A binder for this site on an archaeal YokE-like PH domain-containing protein faces a mixed chemical problem. The surface is largely helical, and its exposed tryptophans and aliphatic side chains lie among lysines, arginines and acidic residues, so covering the nonpolar groups also means accommodating the charges beside them. All structures and binding outcomes described here are computed, not measured.

Target sequence: MTVETVKALIAKLIDFKEQEIRELKELLHTIEITPTEIAESPDANFLAKGEKVYARILRNDKELSIFPVKSLKIRTGDPAITWLKNKIFERASTKHGFQYKFLEKDGLLEAIKIKGSISDEQLEKLLNTCRWALEKASSRK

Starting minibinder sequence: SPSEEEMKELEKESDEAEDELADLVEKWMDAGSGGEADKELEAEAKPLFDAIMAVADFIKSWKERQALLKALQ

Predicted complex (target, then binder):
């Protein structure tokens, strides 16, 4: 590493941090002034927002399976997916008595499987939470 | 620039916020469909999710930057 290479890297890191601060300030302002309305219900066959599809849903008499779109390369270690699994699915499964499994291959989320009793209303909200997490995780590289 | 101790505290606050968001989502899941409370809880939860994930991104970026600076030594 030369001195000029280190200076260039440090300048990049400074710019990055300033941009992150601005983005956080914008987000904080949005939360305080304009409530976000989220009116999308999960489609019976897909988790989507507008024209973007994040996952395909397969149902049968015994289980529901959620398959993220492979081209999105959703990482199981993504903070949104970790939160979804450890804070949402784990708590909901304990409270409502359904079973779930996050299947991965090579660090990528291949499927979420849901088995057992959960009301259609609660399942819809759980699927909406899945859509939030998949949307966020898909926007990351 | 945050210190290591400041970032450790931010991580703790972020984990606590993740738990609070999970509590809010649980309330939303228990609320009746189509009511004003249901819509208000959803409208509250999604921006908080976005904010908490932005904090998680900041923490990850800070850790990556610290690892890079250490490697330059």
């Amino acid at each position: 590493m030369t001195v000029e290479t280190v200076k260039a890297l440090i300048a990049k890191l400074i710019d990055f941090k300033e941009q992150e601060i601005r983005e956080l300030k914008e987000l904080l302002h949005t939360i305080e002034i304009t409530p976000t309305e989220i009116a999308e219900s999960p489609d019976a066959n897909f988790l989507a927002k507008g024209e973007k599809v994040y996952a395909r849903i397969l149902r049968n008499d015994k289980e529901l399976s959620i398959f993220p779109v492979k081209s999105l390369k959703i990482r199981t270690g993504d903070p949104a997916i970790t939160w979804l699994k450890n804070k949402i699915f784990e708590r909901a499964s304990t409270k409502h008595g359904f079973q779930y499994k996050f299947l991965e291959k090579d660090g990528l989320l291949e499927a979420i499987k849901i088995k057992g009793s959960i009301s259609d209303e609660q399942l819809e909200k759980l699927l909406n939470t899945c859509r939030w997490a998949l949307e966020k995780a898909s926007s990351r590289k | 620039s945050p210190s290591e101790e400041e970032m450790k505290e931010l991580e703790k606050e972020s984990d606590e916020a993740e738990d609070e968001l999970a509590d809010l989502v649980e309330k939303w899941m228990d609320a009746g469909s189509g009511g004003e409370a249901d819509k208000e809880l959803e409208a509250e939860a999604k921006p908080l999710f976005d904010a908490i994930m932005a904090v998680a991104d900041f923490i990850k970026s800070w850790k990556e930057r610290q690892a890079l600076l250490k490697a330059l030594q």

The 73-residue binder meets the target with two helices joined by a loop. Each round applies its mutations to the best design so far.

Round 1 combines V25W and F49W. Binder Val25, in helix 1, rests against target Trp83 and Ile88, while Phe49, in helix 2, lies among target Trp83, Trp132 and Lys136. Predicted binding is greatly reduced. The variant cannot be placed reliably on the target, which suggests too little room for an indole at one or both positions.

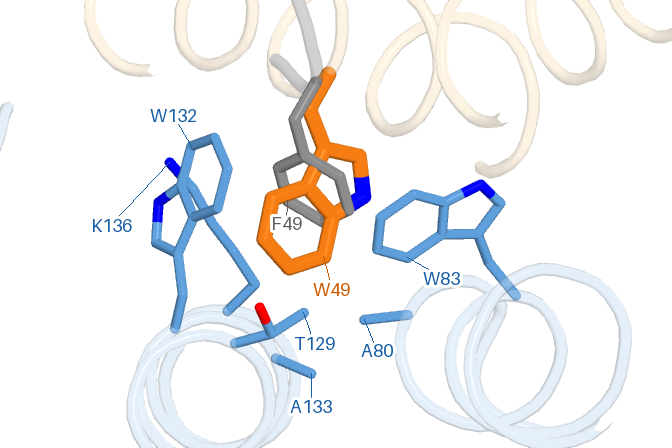
F49W beside target Trp83, Trp132 and Lys136, with the old side chain gray, the new one orange and target residues blue. Only one of the repeated predictions is pictured each time, with dashes for its possible hydrogen bonds; some don't hold up in repeat predictions, and the text doesn't count them.

Round 2 pairs E18D in helix 1 with K46V in helix 2. Binder Glu18 lies against target Trp83 and shares a backbone hydrogen bond with it, and binder Lys46 touches target Trp132 near the like charge of Lys49. The pair comes out behind in the prediction. No dependable pose emerges. Shorter side chains may cover the tryptophans less well, but neither mutation is tested alone.

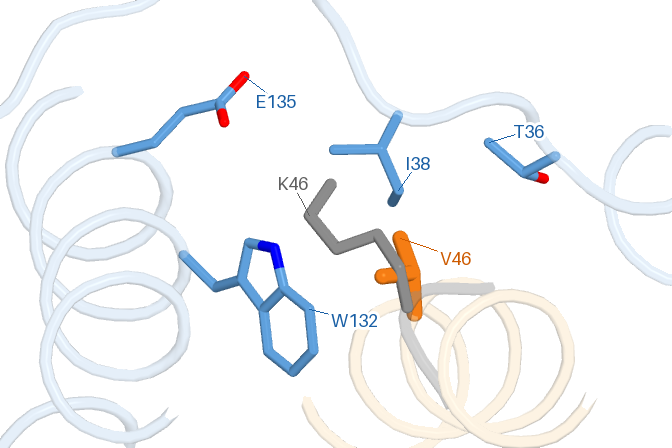
K46V with target Thr36, Ile38, Trp132 and Glu135.

Round 3 makes S33D in the loop, where the serine touches and hydrogen-bonds to target Glu121. Predicted binding is essentially unchanged, and the serine stays. Aspartate retains only the backbone hydrogen bond, so the serine's other contacts probably contribute little.

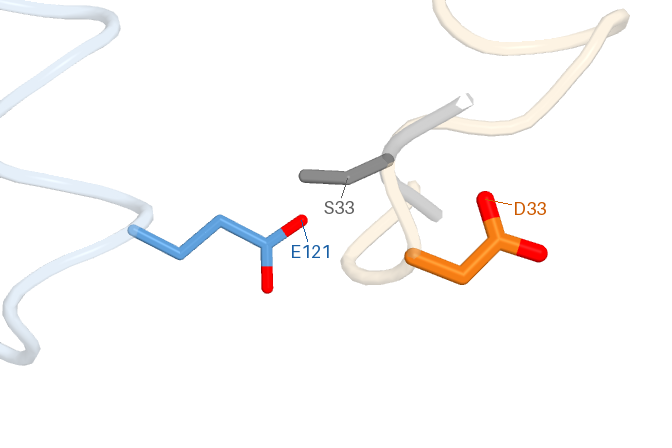
S33D next to target Glu121.

Round 4 introduces M53Y and R65M in helix 2. Binder Met53 contacts target Pro79, Ala80, Trp83, Lys136 and Arg140, and binder Arg65 leans on target Leu13. The variant comes out level in the prediction and is not kept. Tyrosine covers much the same patch apart from Trp83, methionine still reaches Leu13, and binder Asp50 gains a salt bridge to target Lys136. Gains and losses may cancel.

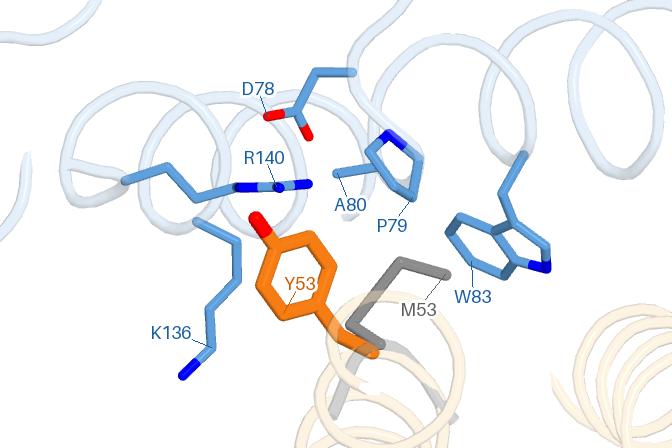
M53Y among target Pro79, Ala80, Trp83, Lys136 and Arg140.

Round 5 tests A54P in helix 2, where the alanine only grazes target Leu24 and Leu27. Predicted binding is improved, and the mutation is carried forward. The proline has no stable target contact at this stage, and binder Met53 loses its contact with target Pro79. Proline can bend a helix and may adjust how this one lies, but the contacts do not explain the gain.

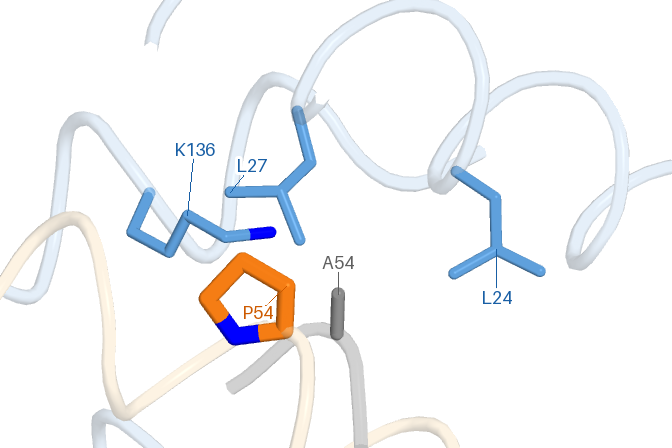
A54P with target Leu24, Leu27 and Lys136.

Round 6 makes A43E at a helix 2 position with no persistent target contact. Predicted binding stays about the same, so alanine is retained. Although the pose shifts, the glutamate also finds no partner, consistent with a side chain facing solvent.

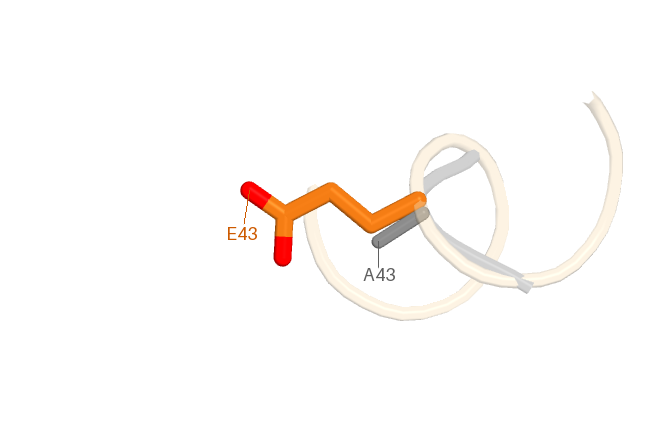
A43E, with the earlier binder overlaid on the new pose and no target residue near enough to draw.

Round 7 shortens a helix 2 side chain with E42D, where the glutamate just brushes target Trp132. The result is a poorer predicted binder. Aspartate makes only marginal contact with target Asn128 and Trp132, which explains little. Its lower helix propensity is a possible cause.

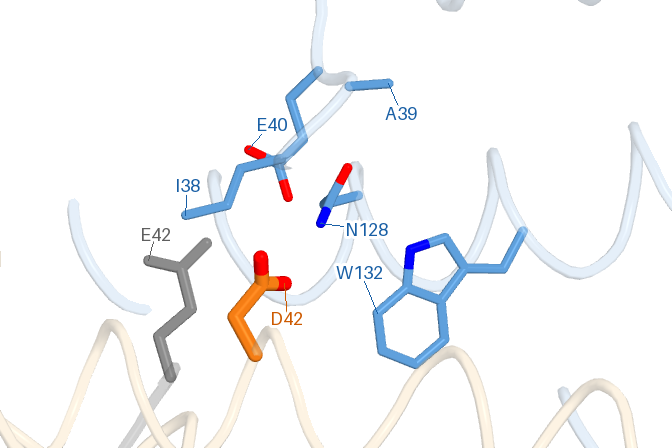
E42D near target Ile38, Glu40, Asn128 and Trp132.

Round 8 combines D30W and K46W. Binder Asp30, at the end of helix 1, forms a salt bridge with target Lys95, and binder Lys46 rests on target Trp132. Predicted binding is reduced. The new Trp30 reaches a target patch including Ala92, His96 and Phe98, and the new Trp46 meets target Trp132, Glu135 and Lys136. The added packing apparently does not repay the lost salt bridge and other disturbances, such as the lost backbone hydrogen bond between binder Ala31 and target Lys125. Either mutation could be responsible.

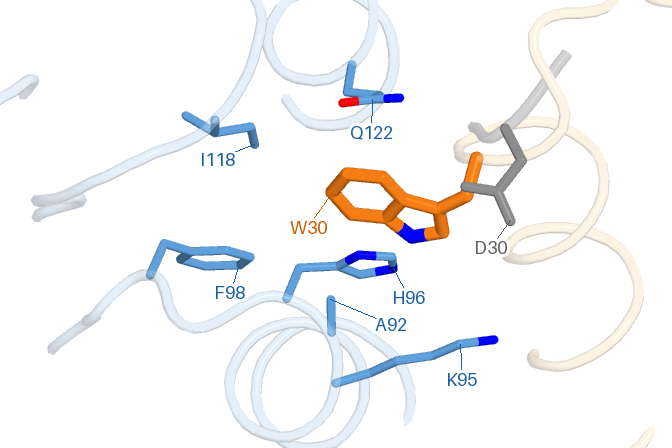
D30W with target Ala92, Lys95, His96, Phe98, Ile118 and Gln122.

Round 9 makes A22F in helix 1, where the alanine's methyl group sits against target Lys87 and Arg91. This variant comes out far behind in the prediction. Its placement on the target is uncertain, probably because the helices approach too closely here to admit a phenyl ring.

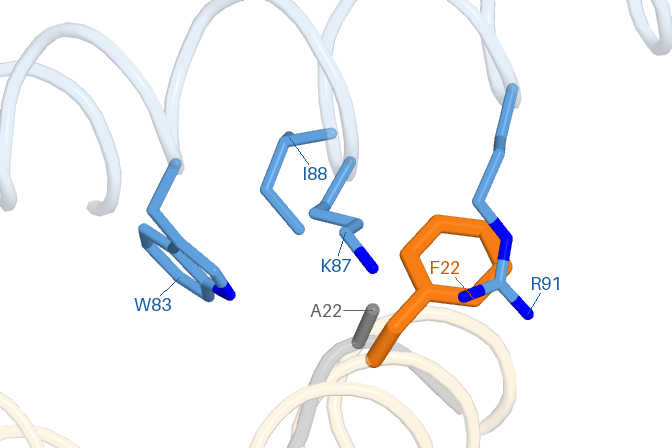
A22F overlaid on the earlier pose, with target Trp83, Lys87, Ile88 and Arg91.

Round 10 introduces M29D late in helix 1, replacing a methionine that lies against target Gln122. Predicted binding is reduced. In a shifted pose, aspartate forms a salt bridge with target Lys95 and hydrogen bonds with His96 and Gln122, while binder Glu26 stops packing against Lys95. The new polar contacts may not offset the cost of desolvating a carboxylate and giving up methionine's packing.

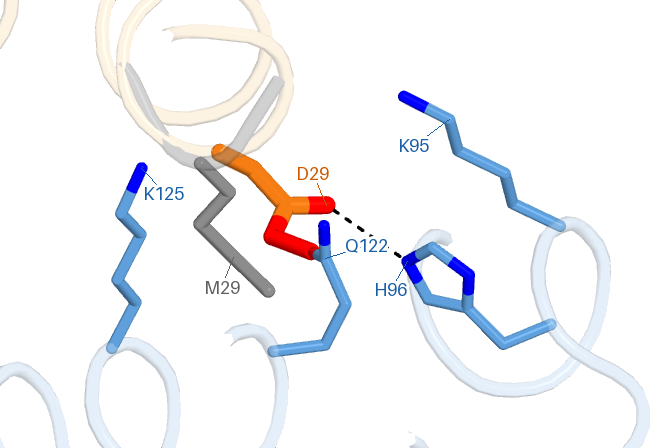
M29D with target Lys95, His96, Gln122 and Lys125, the earlier binder overlaid on the new pose.

Round 11 applies A22D to the binder alanine that touches target Lys87 and Arg91. The variant is a much poorer predicted binder. Despite the neighboring positive charges, it adopts no reliable pose. Since phenylalanine fares similarly, small size seems to matter more here than charge pairing.

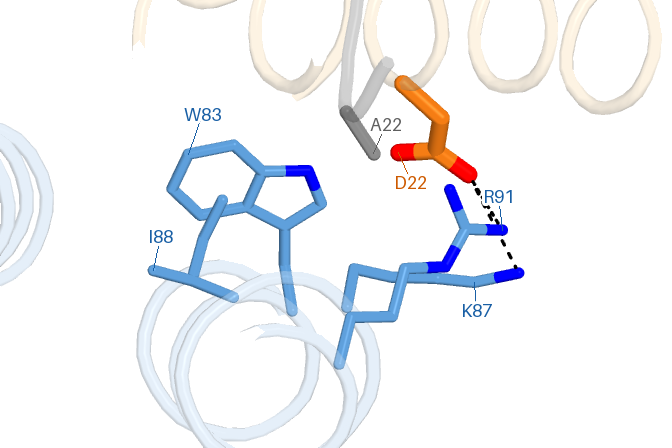
A22D beside target Trp83, Lys87, Ile88 and Arg91.

Round 12 pairs F49K with D50W in helix 2. Binder Phe49 sits among target Ala80, Trp83, Trp132, Ala133 and Lys136, whereas binder Asp50 has no regular partner. Predicted binding is sharply reduced. No trustworthy pose remains. Putting a charge in place of a ring in this largely nonpolar pocket is a plausible cause, although D50W may contribute.

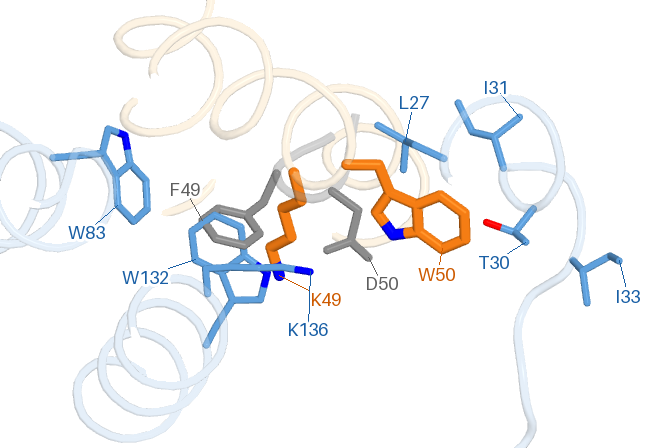
F49K and D50W with target residues including Leu27, Trp83, Trp132 and Lys136.

Round 13 tests F58Y in helix 2, where the phenylalanine makes no consistent target contact. Predicted binding is about unchanged, and the mutation is dropped. Tyrosine touches target Leu13 and Phe16 and hydrogen-bonds to Glu20, perhaps gaining little over the water it displaces.

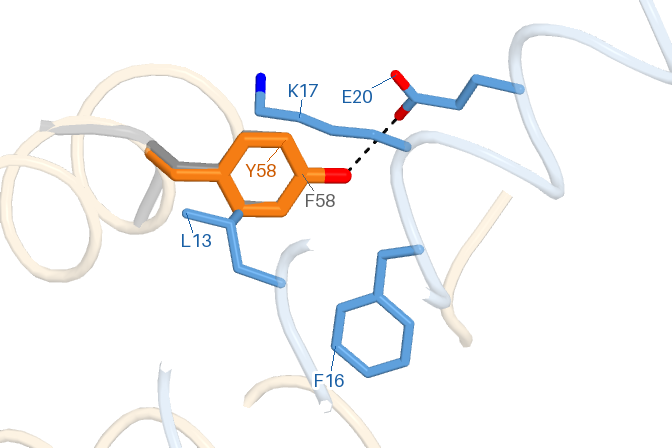
F58Y with target Leu13, Phe16, Lys17 and Glu20, the earlier binder overlaid on the new pose.

Round 14 reverses a charge in helix 2 with K60D, where the lysine rests against target Pro79. The variant comes out ahead in the prediction and becomes the best design so far. The pose shifts, and aspartate keeps the Pro79 contact while adding a salt bridge to target Arg75. An acid likely suits this arginine-bearing edge of the site better than a base does.

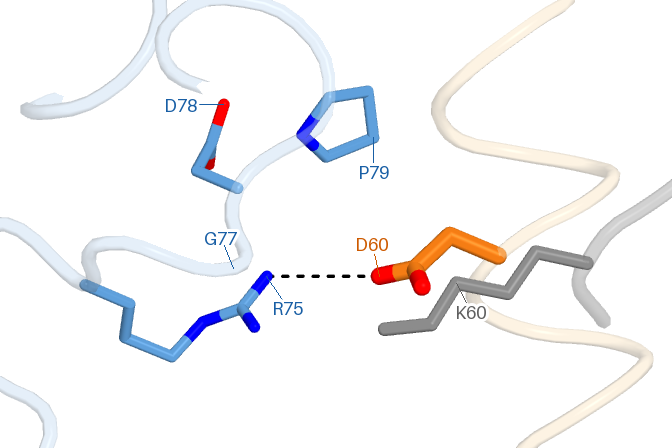
K60D near target Arg75, Gly77, Asp78 and Pro79.

Round 15 reverses another with K46D, where the binder lysine lies on target Trp132 close to target Lys49. Predicted binding is greatly reduced. Aspartate still touches Trp132, hydrogen-bonds to it and forms a salt bridge with target Lys136. However, binder Trp28 loses its packing against Trp132, as does binder Met29 against target Gln122. These losses may outweigh the new bonds, suggesting that lysine supports the surrounding fit.

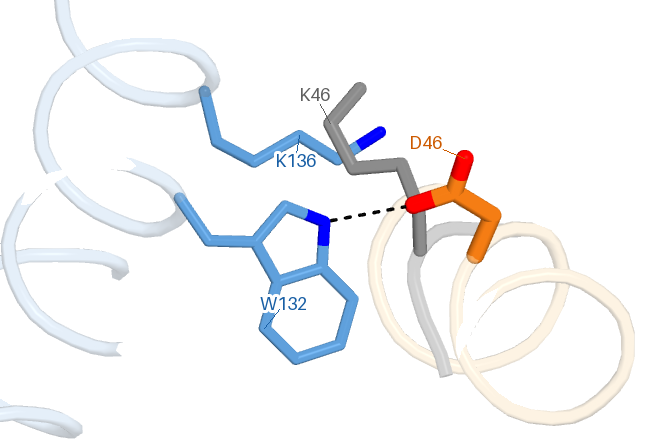
K46D with target Trp132 and Lys136, the earlier binder overlaid on the new pose.

Round 16 makes P47A in helix 2. This proline touches target Thr36 in the starting design but by now has no lasting contact. The variant is a better predicted binder, and the mutation is kept. Alanine makes no lasting contact either, so the benefit may come from restoring a backbone hydrogen bond within the helix.

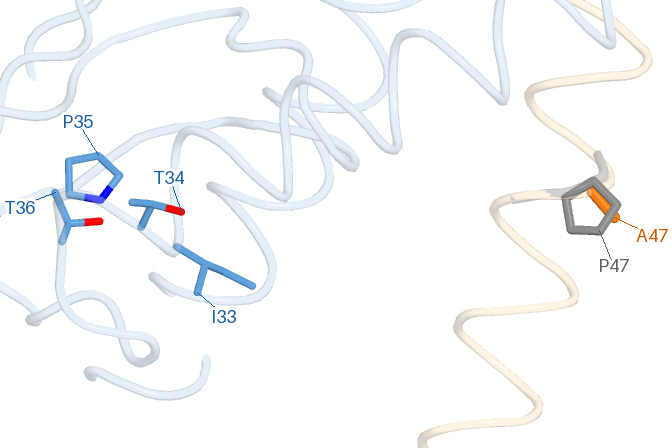
P47A alongside target Ile33, Thr34, Pro35 and Thr36.

Round 17 combines E9K in helix 1 with G35S in the loop, replacing residues that do not steadily engage the target. Predicted binding is improved, and both are carried forward. Neither new residue engages it either, but the pose shifts and binder Asp57 gains packing, a salt bridge and a backbone hydrogen bond with target Arg140. The effect appears indirect and cannot be assigned to either mutation.

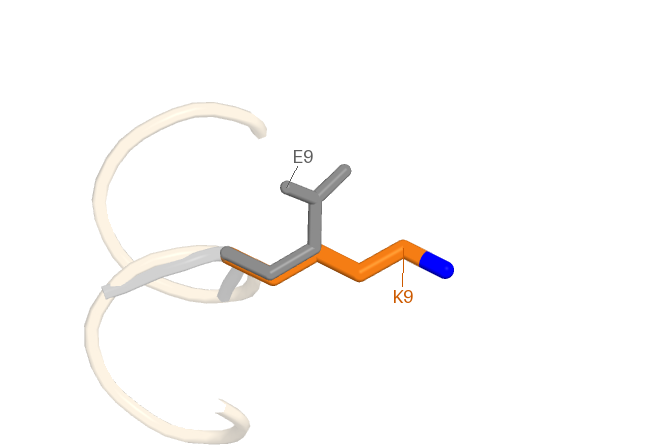
E9K, with the earlier binder overlaid on the new pose and no target residue within drawing range.

The best design overall carries E9K, G35S, P47A, A54P and K60D. It comes out far ahead of the start in the prediction, with a confidently modelled interface in which binder Pro54 now touches target Leu27 and Lys136.

Final sequence: SPSEEEMKKLEKESDEAEDELADLVEKWMDAGSGSEADKELEAEAKALFDAIMPVADFIDSWKERQALLKALQ

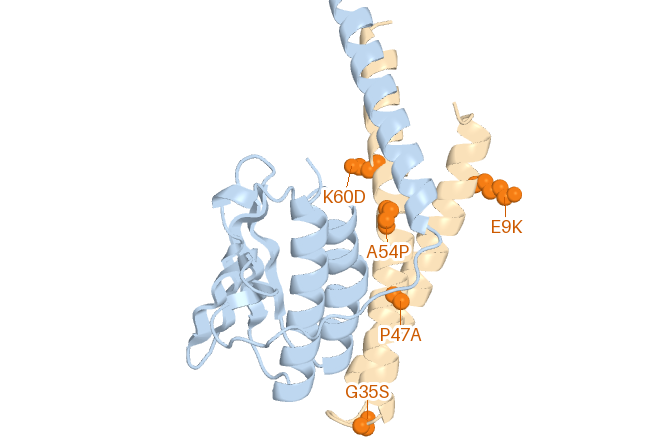
The final complex, with the target pale blue, the binder pale orange and the mutated side chains as orange spheres.

For this target, the predictions favor a nonpolar center bordered by acids. Binder Leu21, Val25, Trp28, Ala45, Phe49 and Met53 cover the area around target Trp83 and Trp132. Binder Asp15, Asp19, Asp23, Glu26 and Asp30 pair with target Lys87, Arg91 and Lys95, binder Asp38 pairs with target Lys125, and binder Asp57 and Asp60 serve target Arg75, Lys136 and Arg140. Among the binder residues tried, the preference is for a small alanine at 22, methionine at 29, glutamate at 42, lysine at 46 and aspartate at 60. Backbone shape also seems to count, with alanine favored at 47 but proline at 54.

The predictions disfavor bulk or charge at binder position 22, paired tryptophans at 25 and 49 or at 30 and 46, and lysine at 49 together with tryptophan at 50. They also disfavor aspartate at 29 or 46, where a new salt bridge comes at the expense of existing packing.